Our target is a cytochrome c domain-containing protein from Campylobacterales: MKKAGLIFLALLACALNANSKNADWLPKGESVGVFEYVPNNPMSPAAFSTIDSKTLNANQKKGQKIYSRWCEACHGEGMPGTNALAVVYKGQDIPALLEDRTDLSVDLVKVFVRYGKHSMPFFRKTEISDEELQYLGEYLSRNYK

And here is the 67-residue minibinder we started from: QMEESEEYYELRRQFLQLLYLFNKKNGGISLSEVHSWMRRVMSADTPEEMRKEIEKVKEEMIKKLNQ

Backbone model:
Amino acid sequence: MKKAGLIFLALLACALNANSKNADWLPKGESVGVFEYVPNNPMSPAAFSTIDSKTLNANQKKGQKIYSRWCEACHGEGMPGTNALAVVYKGQDIPALLEDRTDLSVDLVKVFVRYGKHSMPFFRKTEISDEELQYLGEYLSRNYK
Amino acid sequence: QMEESEEYYELRRQFLQLLYLFNKKNGGISLSEVHSWMRRVMSADTPEEMRKEIEKVKEEMIKKLNQ
């Protein structure tokens, strides 16, 4: 019993030490959830749309904000939504980044947001209101052909 | 819906950076993981609540990396 108890404590200590080592991927800075901004850090992903808001009309600017809140986490560069679309469109002249598309109509955006598609979730009116969805649609359709 | 202050934009940038770093460290990130975390963080009513949710997500990421 004494030897078994010591072995159990040693195994627990090793597990706890392994846990602490897996935080080395976090930026140095203040407390949890807030990181020190490091301009021009090549390891930082784009946190915002690459589309210059000065090129947008008032409704499209509202749509860009909705996009950054609800869409960019999955559809930003290197994120799972973009990666999934890159597979779907492999070998086609269709961008995986939604902001680069020219084939997204307002109505098509509304369909995907309200009904989802495969692994893409749908969004409730309490998350994205009908008015906000119109603005999002106008943003994503700004180059629609 | 929450007004977009400078603090909101910085917190969102930090959350997206956290997702990116986890994606690289973990060797991938699933749509269900991003969706679940994003919905919690982006539904926060204030910057203070948003910080708290980002903190919880960071702890969950650390826990997942140790499994």
């Amino acid at each position: 019993m004494k030897k078994a108890g010591l072995i159990f404590l040693a195994l627990l200590a090793c597990a706890l030490n392994a846990n602490s080592k897996n935080a080395d991927w976090l930026p140095k800075g203040e407390s949890v959830g807030v990181f020190e901004y490091v301009p021009n850090n090549p390891m930082s992903p784009a946190a915002f749309s690459t589309i210059d808001s000065k090129t947008l009309n008032a409704n499209q600017k509202k749509g860009q904000k909705i996009y950054s809140r609800w869409c960019e986490a999955c559809h930003g560069e290197g994120m799972p939504g973009t990666n999934a679309l890159a597979v779907v469109y492999k070998g086609q002249d269709i961008p995986a980044l939604l902001e680069d598309r020219t084939d997204l109509s307002v109505d098509l955006v509304k369909v995907f947001v309200r009904y989802g598609k495969h692994s893409m979730p749908f969004f409730r009116k309490t998350e994205i209101s009908d008015e906000e969805l119109q603005y999002l649609g106008e943003y994503l359709s700004r180059n629609y052909k | 819906q929450m007004e977009e202050s400078e603090e909101y934009y910085e917190l969102r940038r930090q959350f997206l950076q956290l997702l990116y770093l986890f994606n690289k460290k973990n060797g991938g990130i699933s749509l269900s993981e991003v969706h679940s975390w994003m919905r919690r963080v982006m539904s926060a009513d204030t910057p203070e609540e948003m910080r708290k949710e980002i903190e919880k997500v960071k702890e969950e990421m650390i826990k997942k990396l140790n499994q």

Let's walk around the site. The binder's first two helices met a helical stretch of the target around Trp70 and Ala73, flanked by loops bearing Phe48, Pro80 and Phe123. Its first and third helices gathered around the target's Trp25. Every structure and outcome here is a model's prediction, and none was tested in the lab. Each variant was compared with the best design so far, which I'll call the parent sequence.

## N23Y+R39I

So here's the deal with N23Y+R39I: predicted binding was about the same, and the parent sequence stayed. In helix 1, Tyr23 exchanged a hydrogen bond to the target's Gly78 backbone for one to Asn83, plus packing against Met79 and Pro80. In helix 2, Ile39 traded polar links to target Phe122 and Glu127 for packing on Trp70 and Phe123. Gains and losses may have cancelled.

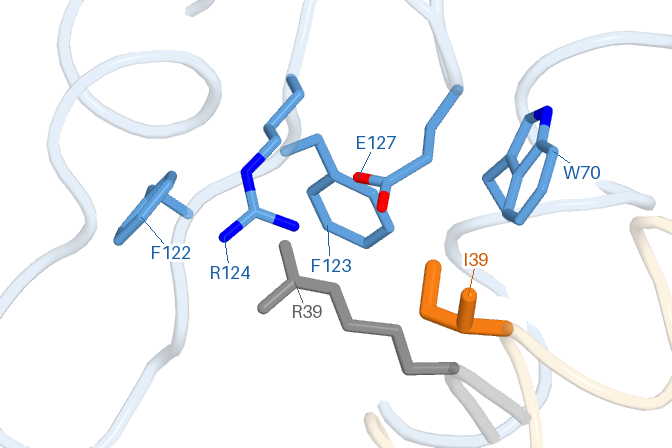
R39I, with the old side chain gray, the new one orange, and target residues including Trp70 and Glu127 blue. Here and below, any dashes link polar atoms that lie close in one sampled model; only those that persist from model to model count as bonds in the text.

## L31M

In simulations of the complex, L31M was predicted to bind about as favorably as the parent sequence and was set aside. This helix 2 residue kept the target's Pro80 and Ser119 but swapped Cys74 for Gly81, and the binder shifted.

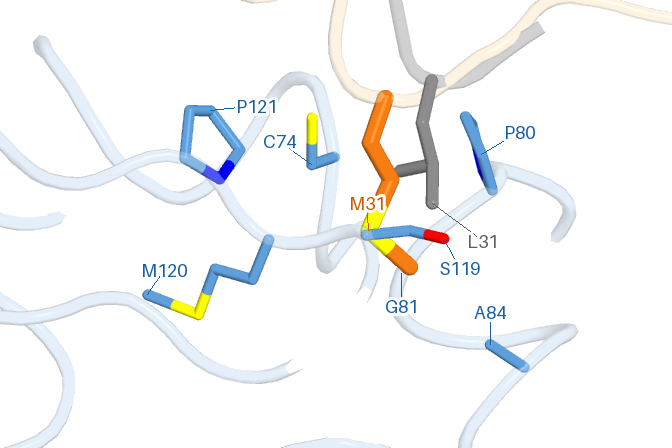
L31M beside target Cys74, Pro80, Gly81 and Ser119.

## R13Q

The R13Q variant showed essentially unchanged predicted binding and wasn't kept. Arginine in helix 1 had rested against the target's Tyr37 and Phe48, whereas glutamine hydrogen-bonded to Ser68, apparently a fair exchange.

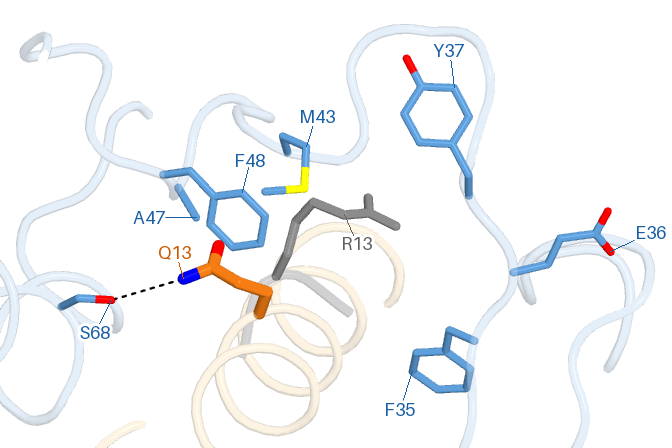
R13Q with target Tyr37, Phe48 and Ser68.

## L19Y+F22Y

If L19Y+F22Y was made, binding was expected to be poorer, so the parent sequence stood. In helix 1, Tyr19 pressed on target Ala73, which leucine had only grazed, while Tyr22 kept target Trp25. The binder's Leu16 and Met38 lost contact with target Glu72 and Ala73, respectively. Perhaps the bulkier residue 19 crowded them, but we can't separate the edits.

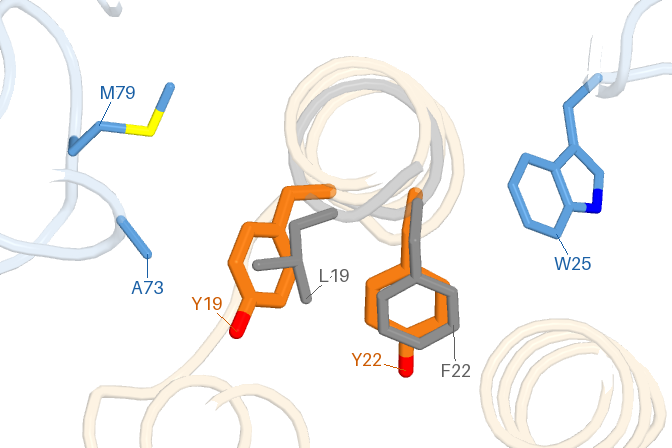
L19Y+F22Y with target Trp25, Ala73 and Met79.

## L19A

So, L19A versus the parent sequence: they were predicted to bind alike, and leucine stayed. Alanine only brushed the target's Met79, but leucine had hardly reached Met79 or Ala73 either, so there was probably little to lose.

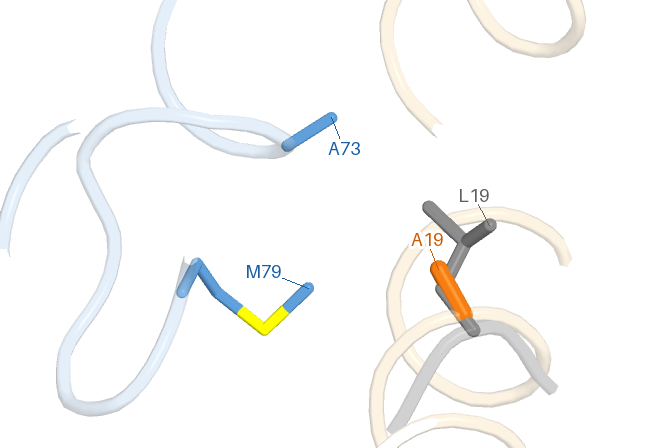
L19A near target Ala73 and Met79.

## S43G

Predicted binding after S43G: about the same, so the edit was dropped. Serine and glycine in helix 2 both merely skimmed the target's Arg69 and Trp70. The binder's Glu3 gained a salt bridge to target Arg69, without evident benefit.

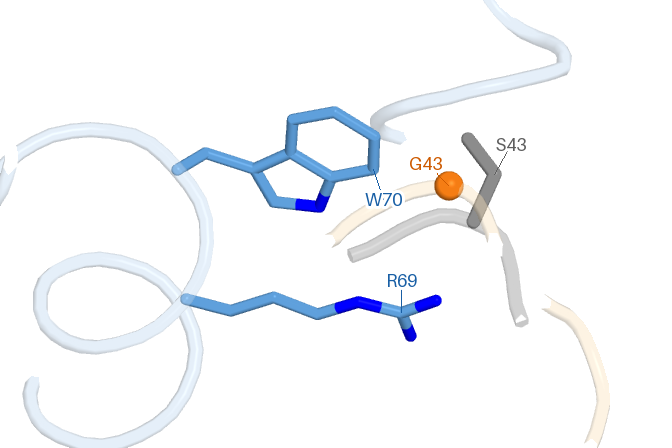
S43G near target Arg69 and Trp70.

## Y20R

Here's the deal with Y20R: it was predicted to bind better, and it became the parent sequence. Tyrosine in helix 1 had lain against the target's Met43 and Pro45, and arginine lay against Phe48 instead. Its long, flexible, positively charged side chain can suit an aromatic ring, which may explain the gain.

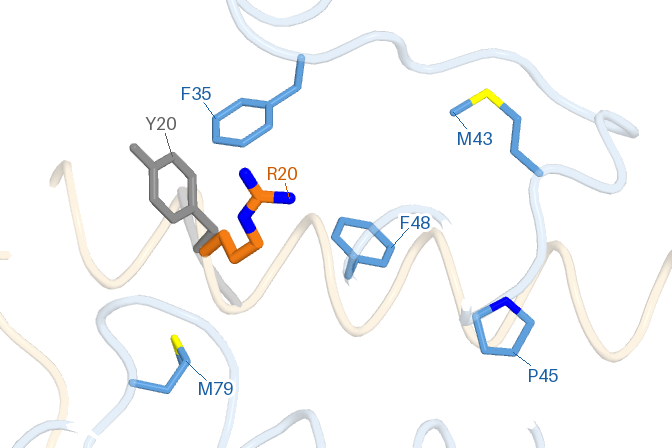
Y20R among target Met43, Pro45 and Phe48.

## E6K+L16I

In simulations, E6K+L16I was predicted to bind less favorably than the new parent sequence and was discarded. Position 6 in helix 1 had no lasting target contact either way. Further along, Ile16 kept the target's Phe48 and Glu72 but lost Ala73. Branching close to the backbone may fit poorly there, though neither edit was tried alone.

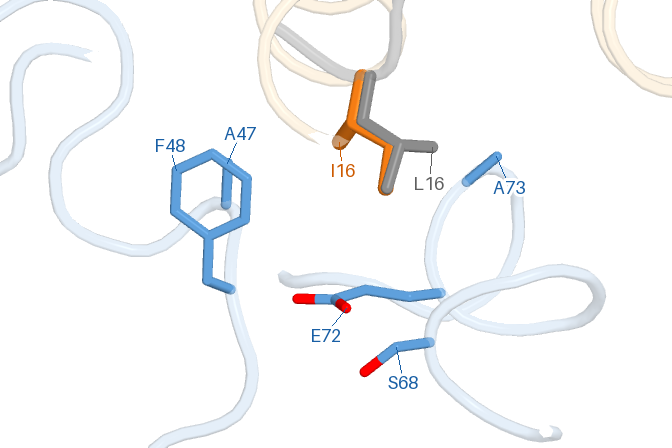
L16I with target Phe48, Glu72 and Ala73.

## R12L

The R12L variant showed similar computed binding and wasn't adopted. Leucine in helix 1 kept the target's Ser68 and Arg69, added Phe48, and removed a positive charge near Arg69. However, the binder's Met42 lost its backbone hydrogen bond to that arginine, possibly offsetting the relief.

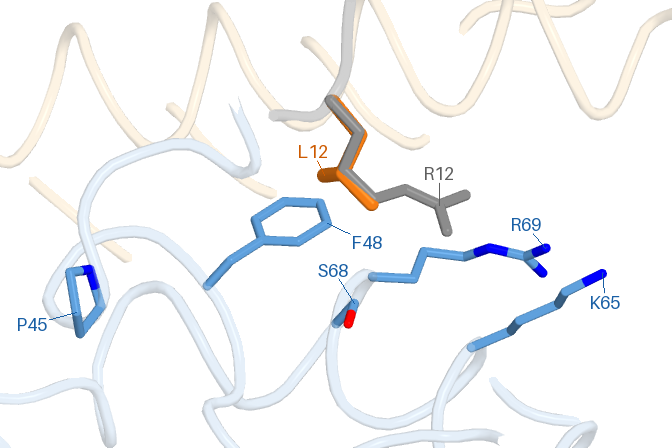
R12L beside target Phe48, Ser68 and Arg69.

## K25M+L31Q

With K25M+L31Q, binding was expected to be far poorer, and both edits were dropped. Lys25 in helix 1 had formed a salt bridge with target Asp24 and leaned on Trp25. Methionine met target Ile7 and Phe8 instead, as the binder moved. Gln31 kept target Pro80 and Ser119, but put a polar group where leucine had been. Either edit could have hurt.

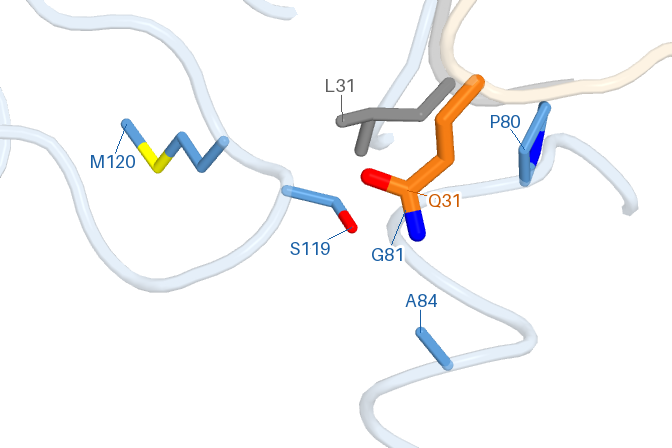
L31Q beside target Pro80 and Ser119.

## I62L

So, I62L versus the parent sequence: modelled binding was comparable, and isoleucine stayed. This helix 3 position went from touching the target's Ala23 to touching Asn22 and Leu26, suggesting that either shape fits.

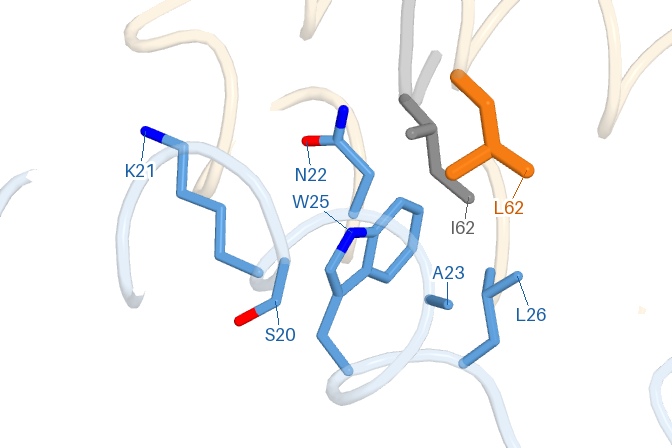
I62L with target Asn22, Ala23 and Leu26.

## R20M+K25H

Predicted binding after R20M+K25H: sharply reduced, so the parent sequence stood. Met20 lost the target's Phe48 and scarcely reached Ser44. His25 kept target Trp25 but lost the Asp24 salt bridge, and the binder shifted. Notice that both variants replacing Lys25 fared very poorly. That points toward the bridge, although each carried a second edit.

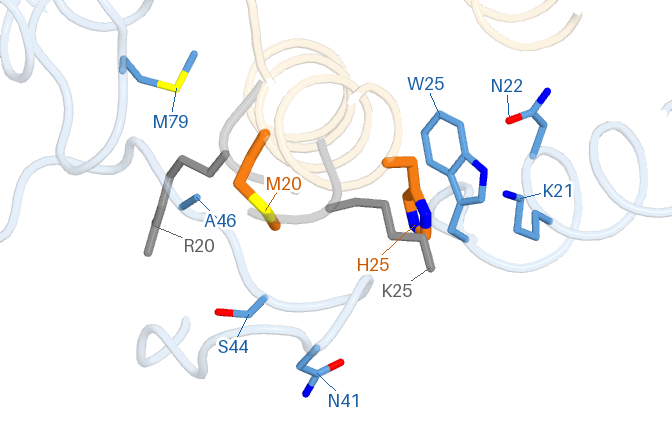
R20M+K25H with target Trp25 and Ser44.

## Q14F

Here's the story with Q14F: predicted binding hardly moved, and it wasn't kept. Glutamine in helix 1 had grazed the target's Tyr37, while phenylalanine settled against Pro27 and Phe35. The contacts don't explain why that packing brought no gain.

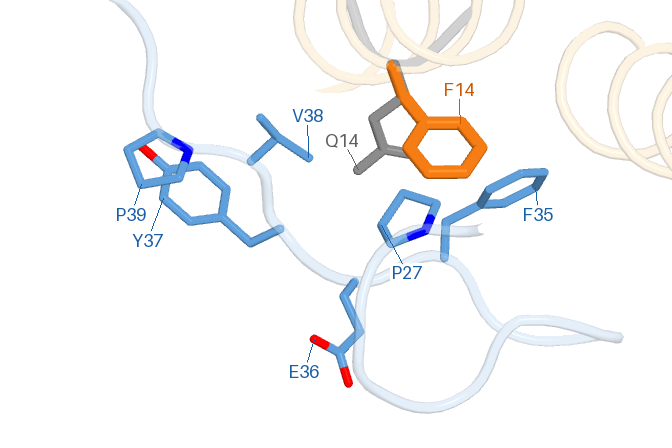
Q14F among target Pro27, Phe35 and Tyr37.

## E10G

In the simulated complex, E10G was expected to bind about as well as the parent sequence, which stayed. Removing this helix 1 side chain gave up the target's Pro39 and left only glancing contact with Tyr37 and Val38, so the glutamate probably contributed little.

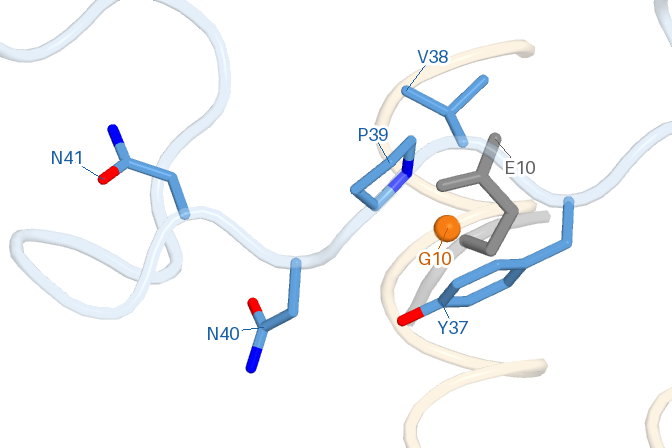
E10G near target Tyr37, Val38 and Pro39.

## Q17E+M38T

The Q17E+M38T variant showed better predicted binding, and both edits joined Y20R in the parent sequence. Position 17 in helix 1 only brushed target Phe48, before and after. In helix 2, the smaller Thr38 kept target Ala73 but let go of Trp70 and Phe123. Elsewhere, the binder's Glu4 gained a salt bridge to target Lys65, and its Arg12 a hydrogen bond to target Ser68. The local contacts don't explain the gain, and we can't credit either edit alone.

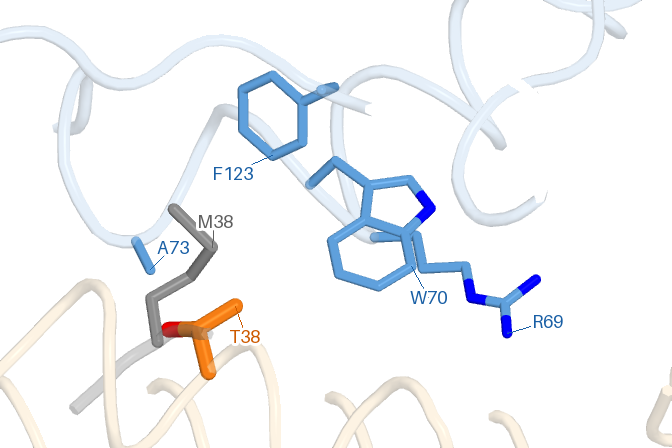
M38T with target Trp70, Ala73 and Phe123.

## L19V

If L19V was added, binding was expected to be better, so it was carried forward. Leucine had by now rested on the target's Ala73, and valine engaged Met79 instead. The binder's Leu16, Arg20 and Asn23 also gained target Met79, Gly78 and Pro80, respectively, although the new Glu4 and Arg12 links disappeared. My reading is that a compact hydrophobic group let helix 1 nestle against this loop. Alanine, tried in an earlier parent sequence, may have been too small to help, and tyrosine too large.

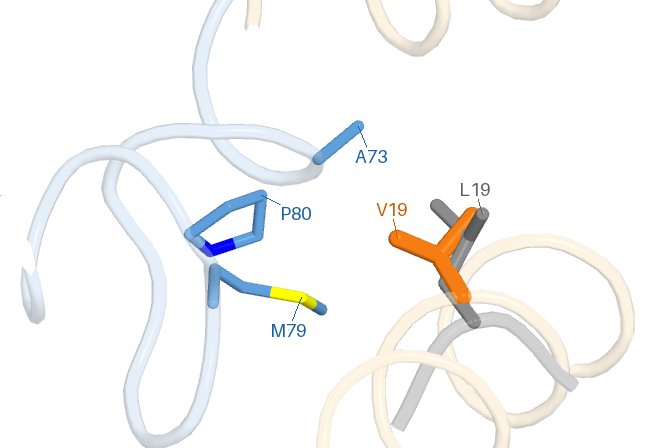
L19V beside target Ala73, Met79 and Pro80.

## N23Q

So, N23Q versus the parent sequence: predicted binding was level, and asparagine stayed. Glutamine preserved the hydrogen bond to the target's Gly78 backbone and the contact with Pro80, and also bonded to Asn83. An extra hydrogen bond may bring little when it replaces one to water.

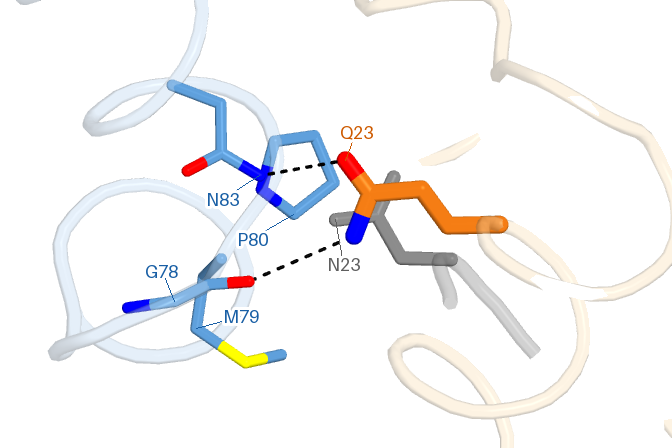
N23Q with target Gly78, Pro80 and Asn83.

## L16F+K58E

Computed binding after L16F+K58E: reduced, and neither edit was kept. Phe16 held the target's Glu72, Ala73 and Met79 but lost Phe48. In helix 3, Glu58 touched target Trp25, giving up lysine's contact with Leu26 and hydrogen bond to the Glu30 backbone. The binder also moved. The larger ring or the loss of a hydrogen-bond donor could be responsible.

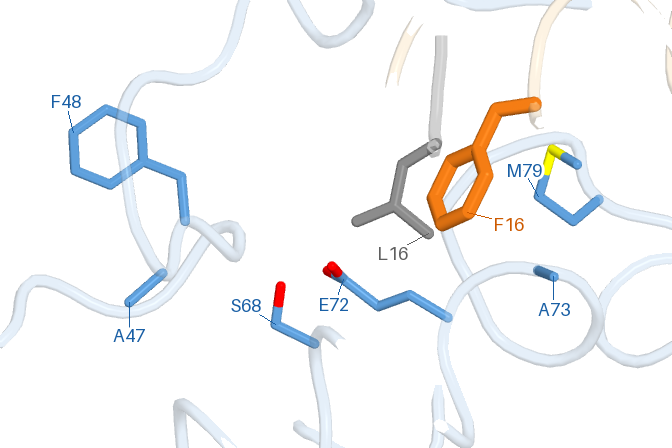
L16F among target Phe48, Glu72, Ala73 and Met79.

## H35W+R39S

And here's the deal with H35W+R39S: it was predicted to bind worse and was dropped. In helix 2, Trp35 kept the target's Pro121 and Phe123 and added Trp70. Ser39 lost arginine's salt bridge to target Glu127 and hydrogen bond to the Phe122 backbone. Isoleucine had lost those too, but supplied packing that serine lacked. That might be the difference, though both came with other edits.

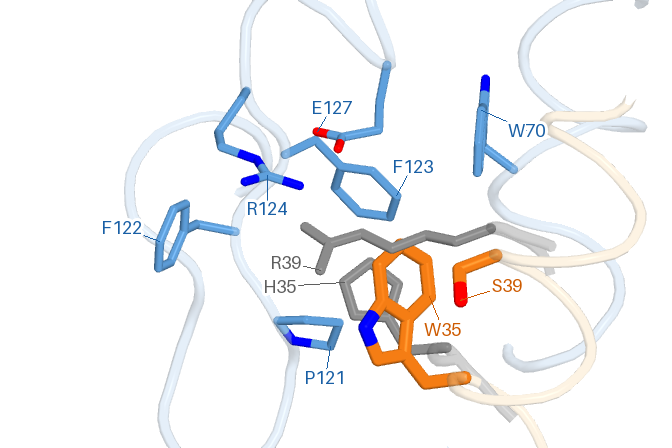
H35W+R39S with target Trp70, Pro121, Phe122, Phe123 and Glu127.

## What this target wants

The best design combined Q17E+L19V+Y20R+M38T: QMEESEEYYELRRQFLELVRLFNKKNGGISLSEVHSWTRRVMSADTPEEMRKEIEKVKEEMIKKLNQ

It was predicted to bind far better than the starting design, with a confidently modelled interface.

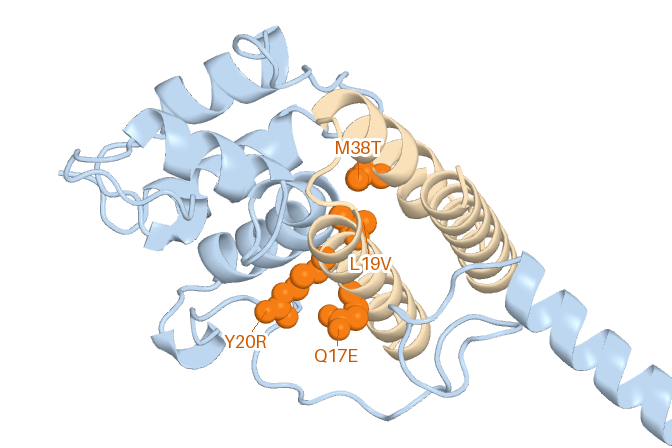
The final complex, with the target pale blue, the binder pale orange and the changed side chains as orange spheres.

So what should you take home? In helix 1, the predictions favor arginine at 20 and compact, hydrophobic valine at 19, the two edits that helped on their own. Together with Leu16, they covered the target's Phe48, Ala73 and the loop around Met79, with Arg20 ultimately hydrogen-bonding to the target's Glu77 backbone. Either amide side chain served at 23. Glu17 and Thr38, which ended up against target Phe48 and Trp70, are supported only as a pair.

Around that center, the predictions favor keeping the binder's hydrophobic Leu18, Leu21, Phe22, Met61 and Leu65 around target Trp25, and its Lys25 paired with target Asp24. Position 39 seems to need enough side chain to reach target Glu127.

What they discourage, always on the evidence of paired edits, is replacing the binder's Lys25 or Arg20, reshaping Leu16, putting a large ring at 19, reversing the charge at 58, or shrinking 39 to serine. And be wary of a new contact for its own sake, since several variants gained one with no improvement in predicted binding.